User: What is the target, and where does the binder sit?

Reply: The target is a periplasmic chaperone from Escherichia, involved in assembling pili. A 64-residue minibinder pairs one strand with a target strand and another with a target loop. All structures and binding effects here are computed estimates that experiments would have to confirm.

User: Here is the target sequence: MIHILSVMNKSEVFVFYYRFYKSIKKICLAGIYILFAFPSISWAGGIALGATRVIYPSDARQISLSVNNSDEHNRYLIQTWIENDAGSKTEDFIVTPPLFVSNPKTENMLRIIYTGEDVPHDRERLYWLNNKAIPSVNKDEIKDNNVLQIAVLARIKLFVRPAGLSEKSADAPSRLTFSRSNGLLKINNASAFYVTLVNMSINDKKLDTAMVPPKSSIMVNLPKGVTVGKLSYQTINDYGANTPVTQVKIN

And the starting binder: MSLRFESGDQQREFFFFFKFKGNDFEVTFKFEFGGKLYFVKLKAHLNDDNEVSFYIDSASFKFE

The predicted pose of the binder on its target:
């Protein structure tokens, strides 16, 4: 039996049934499903990072990031690592501790240290911070019951920001320019900062979230039938908050 | 098996590990992400050859 995950279309969440279906195909047998011991809803999300994005000043010796366990009962094994912008594990950082146990209702601090080569002095570089929380189970609890463990990977942006930039990150959204060509929207970012655009629409038709690297452009698809219109969008600031809505006329 | 969600700046991936007492398993779990509270019902079956099959029976969300 195959079910489609239905998600409201507010800007983001996809279900890739093809991957899931393909994975099941070699294993799955049709069967009778019987409700077991845990009719209640389990919570999968007691671990929170202290930020939804991290800014690393290039002249900082280190930075800190909190890991909070708001779960009243569960311990988690926490693993943290950093990847480059291509999604490969990198040696450009040291994270301490890279592995630890987070007890219920506690907060732990990560230390993040850049050890890579000199970055360009004129623009941000992107890395990804990964934080994986693996729940701990009591041996006595698992002996007599069906058990589901849910590990959660949180993946957030980590920007290495050069010291001494003449522009401020808060002004980077104002340095975006937009043009239309052949059913595509070109988004140009003249700033030294990565700019993430969210809640984009043109003529009330939604566009996907986009990130524009510093001093570069990207092309995104316009909704079908759009030739001219008013683009509406927000960006994400250094604190992970949405900026006020901006509107721009697209010709 | 995993499920991946993206919202704004963040990505979240859930990895599921099953330990069976019998041959069938059903559970609902919830989580918050991107201003939504999700509810996901999983069903899983362990056959006589110790092969596991599973699927998402239903999923829904509410705005926070």
């Amino acid at each position: 039996m195959i079910h489609i995950l239905s998600v409201m279309n507010k800007s983001e969440v996809f279900v890739f049934y093809y991957r899931f279906y393909k994975s099941i195909k070699k294993i799955c047998l049709a069967g009778i499903y019987i409700l077991f011991a845990f009719p209640s809803i389990s919570w999968a999300g007691g671990i929170a990072l202290g930020a939804t994005r991290v800014i690393y000043p290039s002249d900082a010796r280190q930075i800190s990031l909190s890991v909070n366990n708001s779960d009243e009962h569960n311990r988690y094994l926490i693993q943290t690592w950093i990847e480059n912008d291509a999604g490969s594990k990198t040696e450009d950082f040291i994270v301490t501790p890279p592995l630890f146990v987070s007890n219920p209702k506690t907060e732990n601090m990560l230390r993040i240290i850049y050890t890579g080569e000199d970055v360009p002095h004129d623009r941000e570089r992107l890395y990804w911070l990964n934080n994986k929380a693996i729940p701990s189970v009591n041996k006595d609890e698992i002996k007599d019951n069906n058990v589901l463990q849910i590990a959660v990977l949180a993946r957030i942006k980590l920007f290495v920001r050069p010291a001494g930039l003449s522009e401020k990150s808060a002004d980077a959204p104002s340095r975006l320019t937009f043009s239309r060509s052949n059913g595509l929207l070109k988004i140009n970012n003249a700033s030294a900062f990565y700019v993430t655009l969210v809640n984009m629409s043109i003529n009330d038709k939604k566009l996907d979230t986009a990130m524009v690297p510093p001093k570069s452009s990207i092309m995104v698809n316009l909704p079908k039938g759009v030739t001219v219109g008013k683009l509406s969008y927000q960006t994400i600031n250094d604190y992970g908050a949405n900026t006020p809505v901006t509107q721009v006329k697209i010709n | 098996m995993s499920l991946r969600f993206e919202s704004g700046d963040q990505q979240r991936e859930f990895f599921f590990f099953f330990k069976f007492k019998g041959n069938d398993f059903e559970v609902t779990f919830k989580f918050e992400f991107g201003g939504k509270l999700y509810f996901v019902k999983l069903k899983a079956h362990l056959n006589d050859d110790n092969e596991v099959s599973f699927y998402i029976d239903s999923a829904s969300f509410k705005f926070e």

How do they meet?

Reply: Binder strand 2 makes backbone hydrogen bonds along target V147 to R155, while strand 3 pairs with target S42 and A44. Binder phenylalanines cover target L148, I150 and V152. This design begins as the current lead.

User: What is the net effect of R12E+F25I on binding?

Reply: A predicted loss, so neither substitution is kept. Binder position 12, in strand 2, loses target V152. In strand 3, the smaller I25 keeps target N146 but loses V147 and L148. Reduced hydrophobic packing may be responsible, though this trial cannot separate the two changes.

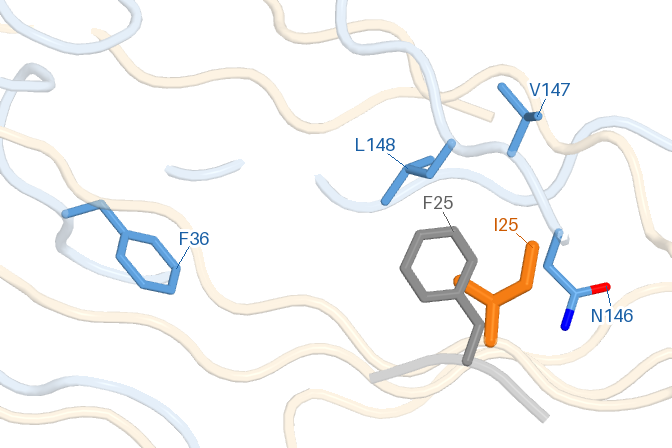
F25I is shown with the old side chain gray, the new one orange, and target F36, N146, V147 and L148 blue. Only one of the repeated predictions is pictured each time, with dashes for its possible hydrogen bonds; the description keeps to bonds found in a majority of the models.

User: True or false: F15W+F29W binds less well than the current lead.

Reply: False; predicted binding is about the same, and the lead stays. Binder W15 keeps its backbone bond to target A151 but stops packing against K132, A151 and L153. Binder W29 retains target I150 and trades S42 and A44 for W43. Together, the larger rings bring no evident advantage.

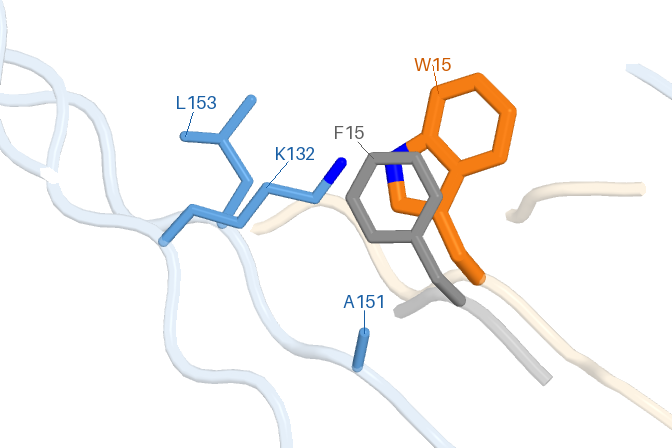
F15W is shown with target K132, A151 and L153.

User: Does E13D+A44V improve on the current lead?

Reply: No, modelled binding declines, and the pair is dropped. Binder D13 keeps the backbone bond to target L153 and adds packing there, while binder position 44, in strand 4, has no stable contact before or after. The binder adopts a different pose, which these local contacts do not explain.

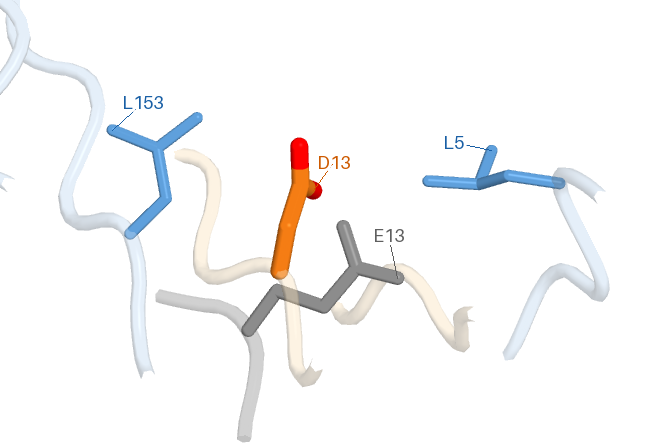
E13D is shown with target L5 and L153.

User: Is F15H+F25I a downgrade?

Reply: No, it is predicted to be a lateral move, leaving the lead unchanged. Binder H15 retains only the backbone bond to target A151, and I25 exchanges target V147 and L148 for P39. Since F25I is tolerated here, R12E may have caused the earlier loss, although H15 could be compensating.

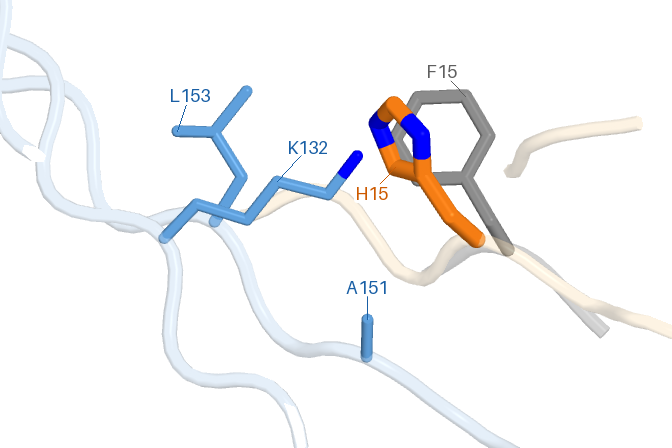
F15H is shown with target K132, A151 and L153.

User: What would you anticipate from K30I?

Reply: Essentially no change in predicted binding, so it is not adopted. Either residue at this strand 3 position lies against target I41 and W43 and makes backbone bonds to S42 and A44. The lysine's charge appears dispensable.

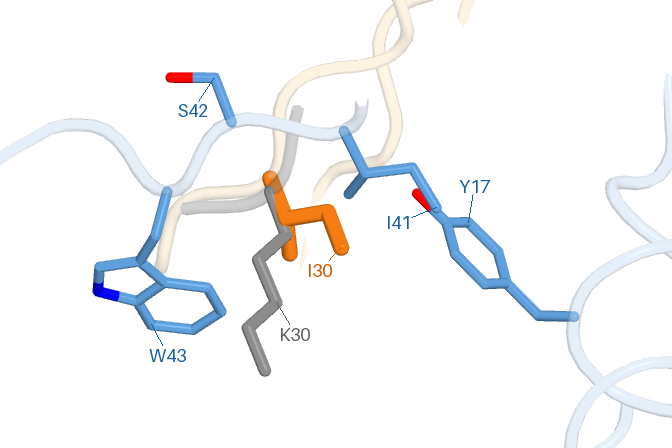
K30I is shown with target Y17, I41, S42 and W43.

User: Is binding worse or better with Q11E?

Reply: Neither, by prediction, and Q11 stays. The binder's side-chain hydrogen bond to target R155 becomes a salt bridge, with backbone pairing and packing preserved. The cost of taking water away from the charges may offset their attraction.

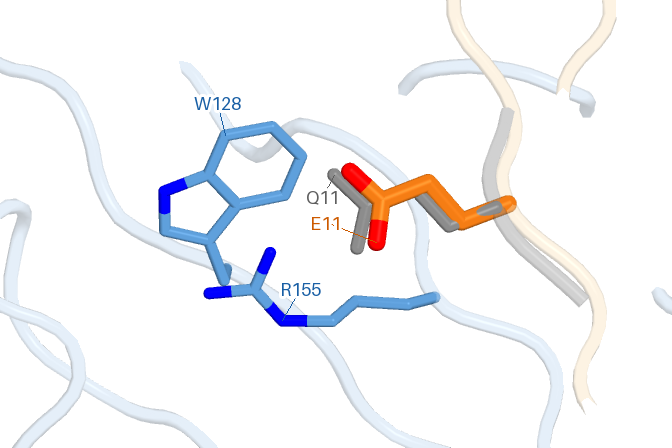
Q11E is shown with target W128 and R155.

User: What does E13M do to binding overall?

Reply: It gives a computed loss and is discarded. Binder E13 pairs with the backbone of target L153, whereas the methionine variant cannot be placed reliably. Methionine could make the same backbone bond, so that contact offers no explanation.

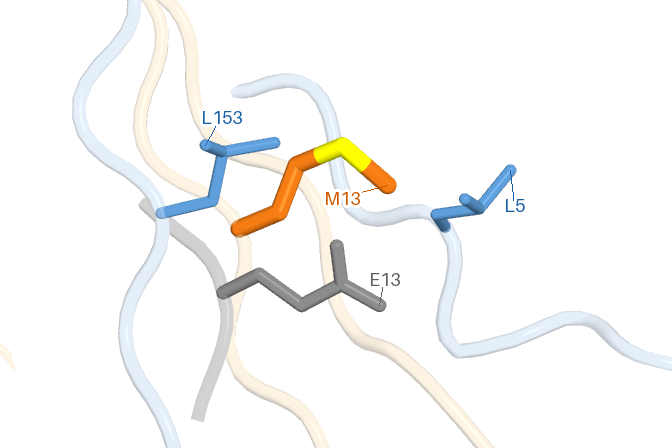
E13M is shown with target L5 and L153.

User: True or false: F31V weakens binding.

Reply: True in the predictions, so F31 remains. Both side chains only graze target A44, but the binder shifts and its T28 loses target I41. The ring may help support strand 3.

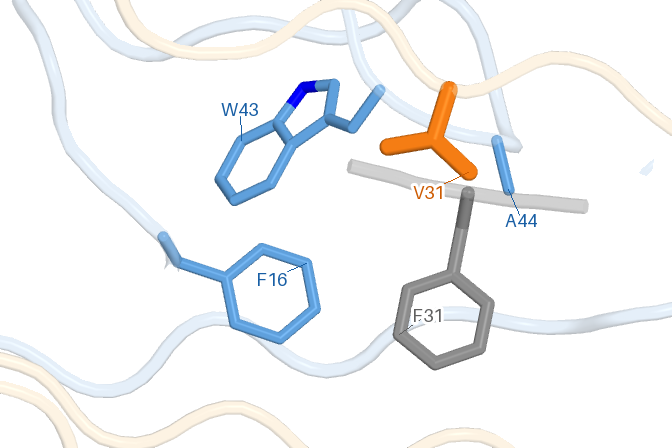
F31V is shown with target F16, W43 and A44.

User: Does binding improve with F5H?

Reply: No, it is expected to decline, and the lead holds. Binder F5, in strand 1, has no consistent target contact, and the histidine variant has no dependable pose. A more polar ring might disturb the binder's own packing.

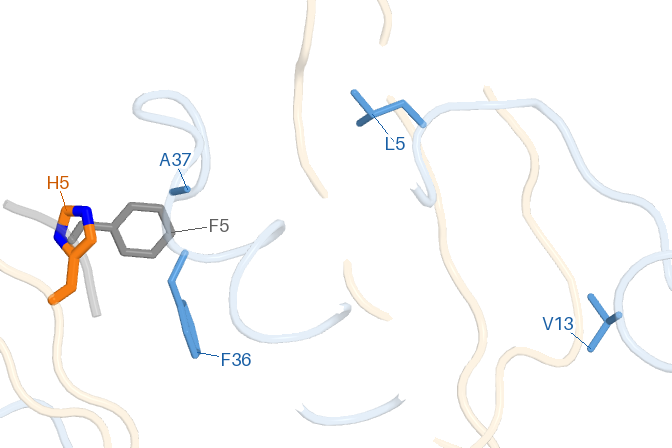
F5H is shown with target L5, V13, F36 and A37.

User: Should E32P count as a downgrade?

Reply: No, it is a large predicted upgrade and becomes the current lead. Binder E32, in strand 3, has no lasting target contact, while proline rests against target W43 and G45. Its ring suits an aromatic neighbour and restricts the backbone, which may outweigh the backbone bonds that binder G22 and D24 lose to target N146.

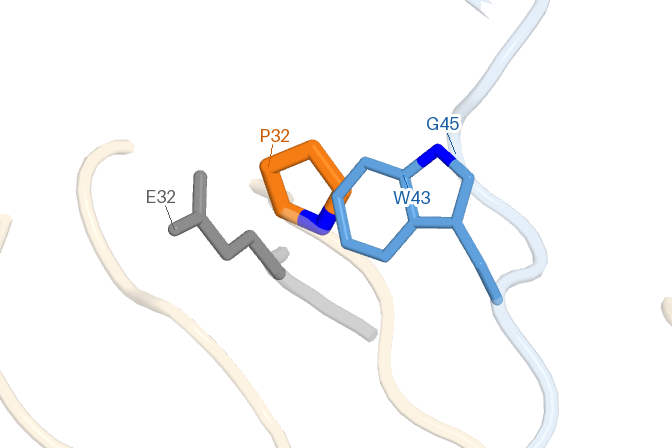
E32P is shown with target W43 and G45.

User: What would you expect from adding E6L+F15W?

Reply: A steep decline in modelled binding, so both are left out. Binder position 6, in strand 1, only brushes the target either way. W15 again loses the phenylalanine's packing on target K132, A151 and L153, and binder T28 loses backbone bonds to target S40 and S42. Neither substitution can be blamed alone.

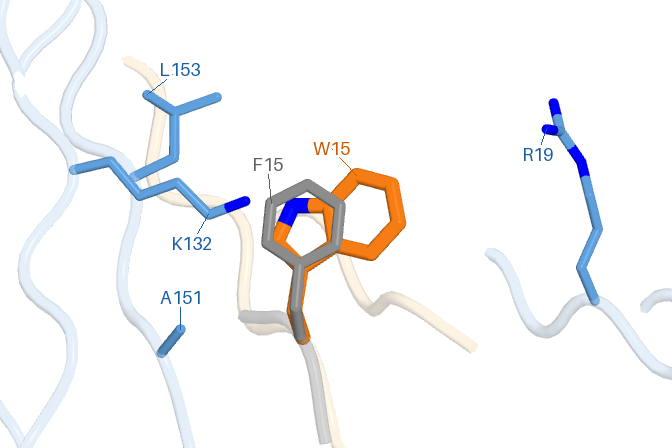
F15W is shown with target R19, K132, A151 and L153.

User: Is K30S+I56V worse or better?

Reply: Better, by prediction, and both join E32P in the current lead. Binder S30 gives up target I41 but keeps W43 and the backbone bonds to S42 and A44. In strand 5, V56 touches target F16 just as isoleucine does. These contacts reveal neither why the pair helps nor which substitution matters.

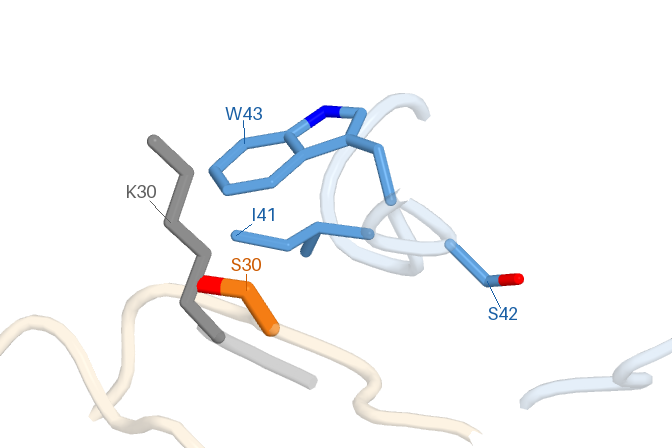
K30S is shown with target I41, S42 and W43.

User: What is the net effect of F61N?

Reply: A large predicted loss, so it is rejected. Neither residue at this strand 5 position holds a target contact, yet the pose moves, and binder T28 and F29 lose their grip on target S42. The phenylalanine may support the fold that presents those residues.

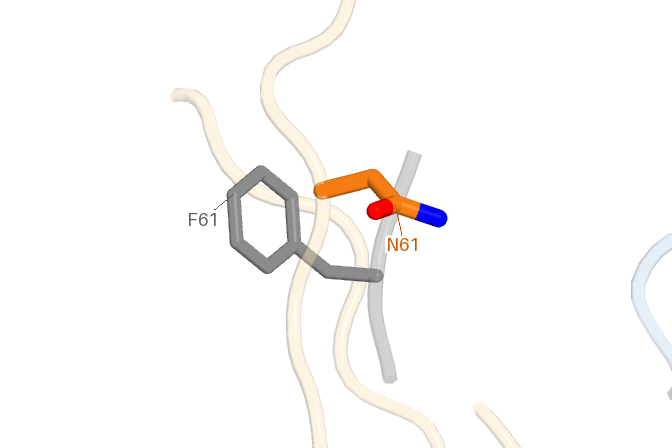
F61N is shown with the old binder laid onto the new pose and no target residue near enough to draw.

User: True or false: F25M+F31Y falls short of the current lead.

Reply: True, it is predicted to bind less well and is set aside. Binder M25 keeps target N146 and V147 but loses L148, while Y31 adds target G45 and V152 to the existing A44 contact. The lost packing or the added hydroxyl could be costly; this trial does not distinguish them.

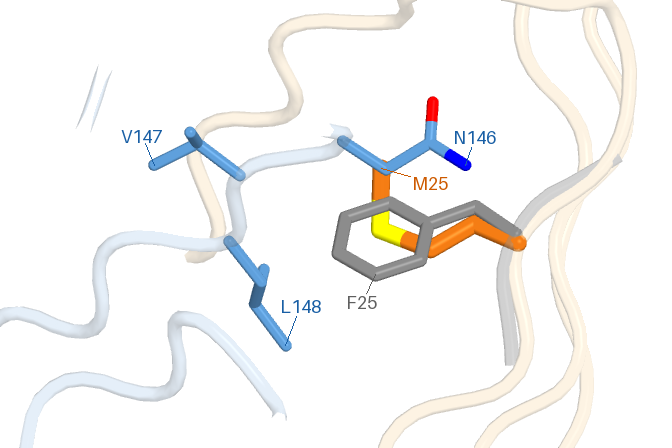
F25M is shown with target N146, V147 and L148, the old binder laid onto the new pose.

User: Does F16S+D24E improve binding?

Reply: No, computed binding falls sharply, and the lead stands. Binder F16 covers target L148 and I150, whereas D24 only skims target N146. The variant has no reliable pose. Replacing a central hydrophobic ring with small, polar serine is the likelier cause, though it is not tested alone.

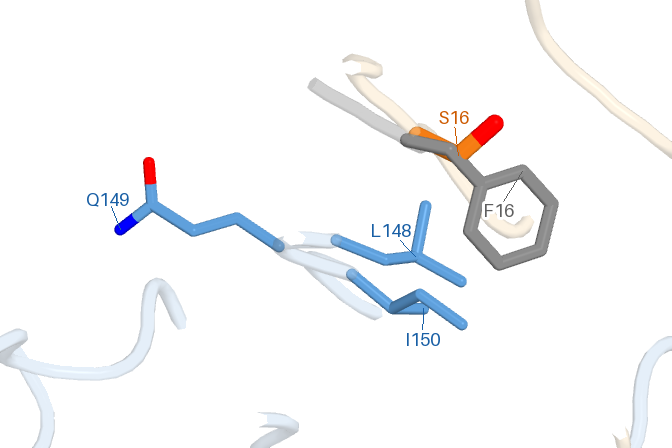
F16S is shown with target L148, Q149 and I150.

User: Is F61E a step down?

Reply: Yes, a large one in the predictions, so F61 stays. Glutamate also makes no steady target contact, but binder S30 loses target W43 and binder F31 loses target A44. Two polar replacements faring badly suggests a structural need for a hydrophobic residue here.

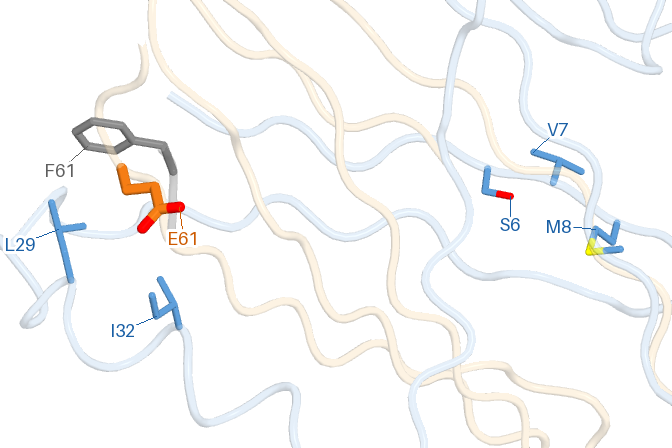
F61E is shown with target S6, V7, M8, L29 and I32.

User: What outcome do you anticipate for K21I?

Reply: A large drop in predicted binding, so it is not kept. In its binder loop, K21 hydrogen-bonds to the backbone of target D144. Isoleucine still packs against target D144 and N145 and adds N146, but its side chain cannot donate that bond. Losing this polar anchor may explain the shifted pose.

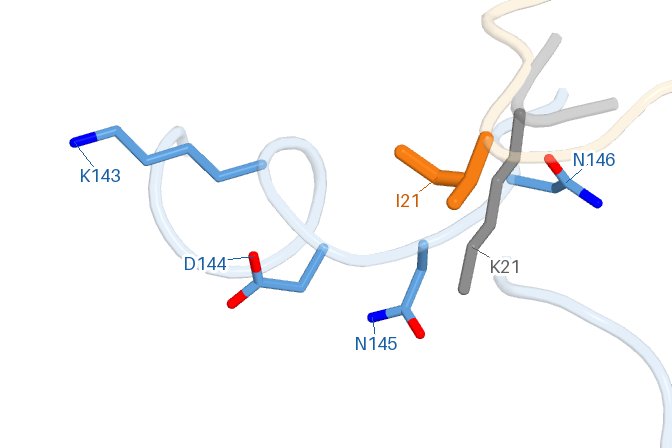
K21I is shown with target K143, D144, N145 and N146.

User: Is binding worse or better with F5Y+S53A?

Reply: Far worse, as modelled, and neither is carried forward. In the current lead, binder F5 meets target F16; tyrosine meets target F14 instead. In strand 5, alanine loses the contacts of binder S53 with target Y21 and I24. Pairing with target S42 also loosens, and either substitution could be responsible.

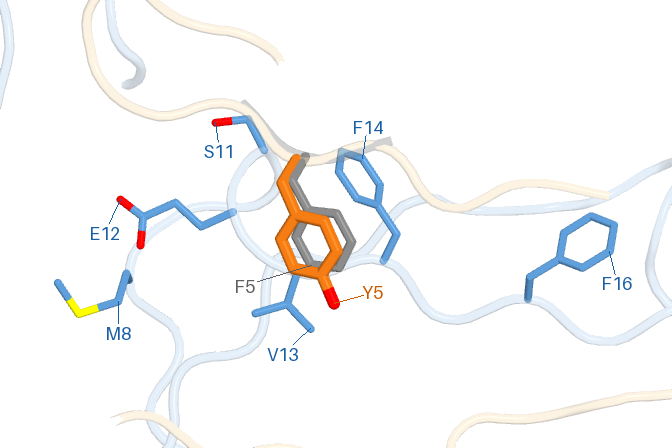
F5Y is shown with target M8, S11, E12, V13, F14 and F16.

User: Which design is best overall?

Reply: The one carrying E32P+K30S+I56V, which is predicted to bind far better than the start and has a confidently modelled interface.

Its sequence is: MSLRFESGDQQREFFFFFKFKGNDFEVTFSFPFGGKLYFVKLKAHLNDDNEVSFYVDSASFKFE

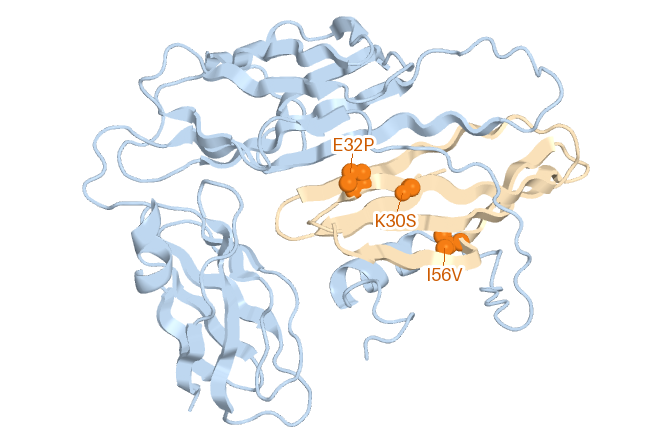
The whole complex is shown with the target pale blue, the binder pale orange, and the side chains changed by E32P+K30S+I56V as orange spheres.

User: What does this target want from a binder?

Reply: The predictions favor backbone pairing along target V147 to R155 and with the loop at S42 and A44. Binder phenylalanines 14, 16, 18, 25 and 29 cover the hydrophobic run of target L148, I150 and V152. Polar residues secure the ends: binder D9 at target R53, glutamine or glutamate at binder 11 beside target R155, and binder K21 at target D144.

The clearest predicted gain is proline at binder 32, against target W43. Binder position 30 tolerates varied side chains, and serine there is favored together with V56.

The predictions also favor keeping binder F5, E13, F31 and F61, despite their modest or absent target contacts. They argue against polar replacements at 5 or 61, methionine at 13, isoleucine at 21, valine at 31 and, probably, a small polar residue at 16.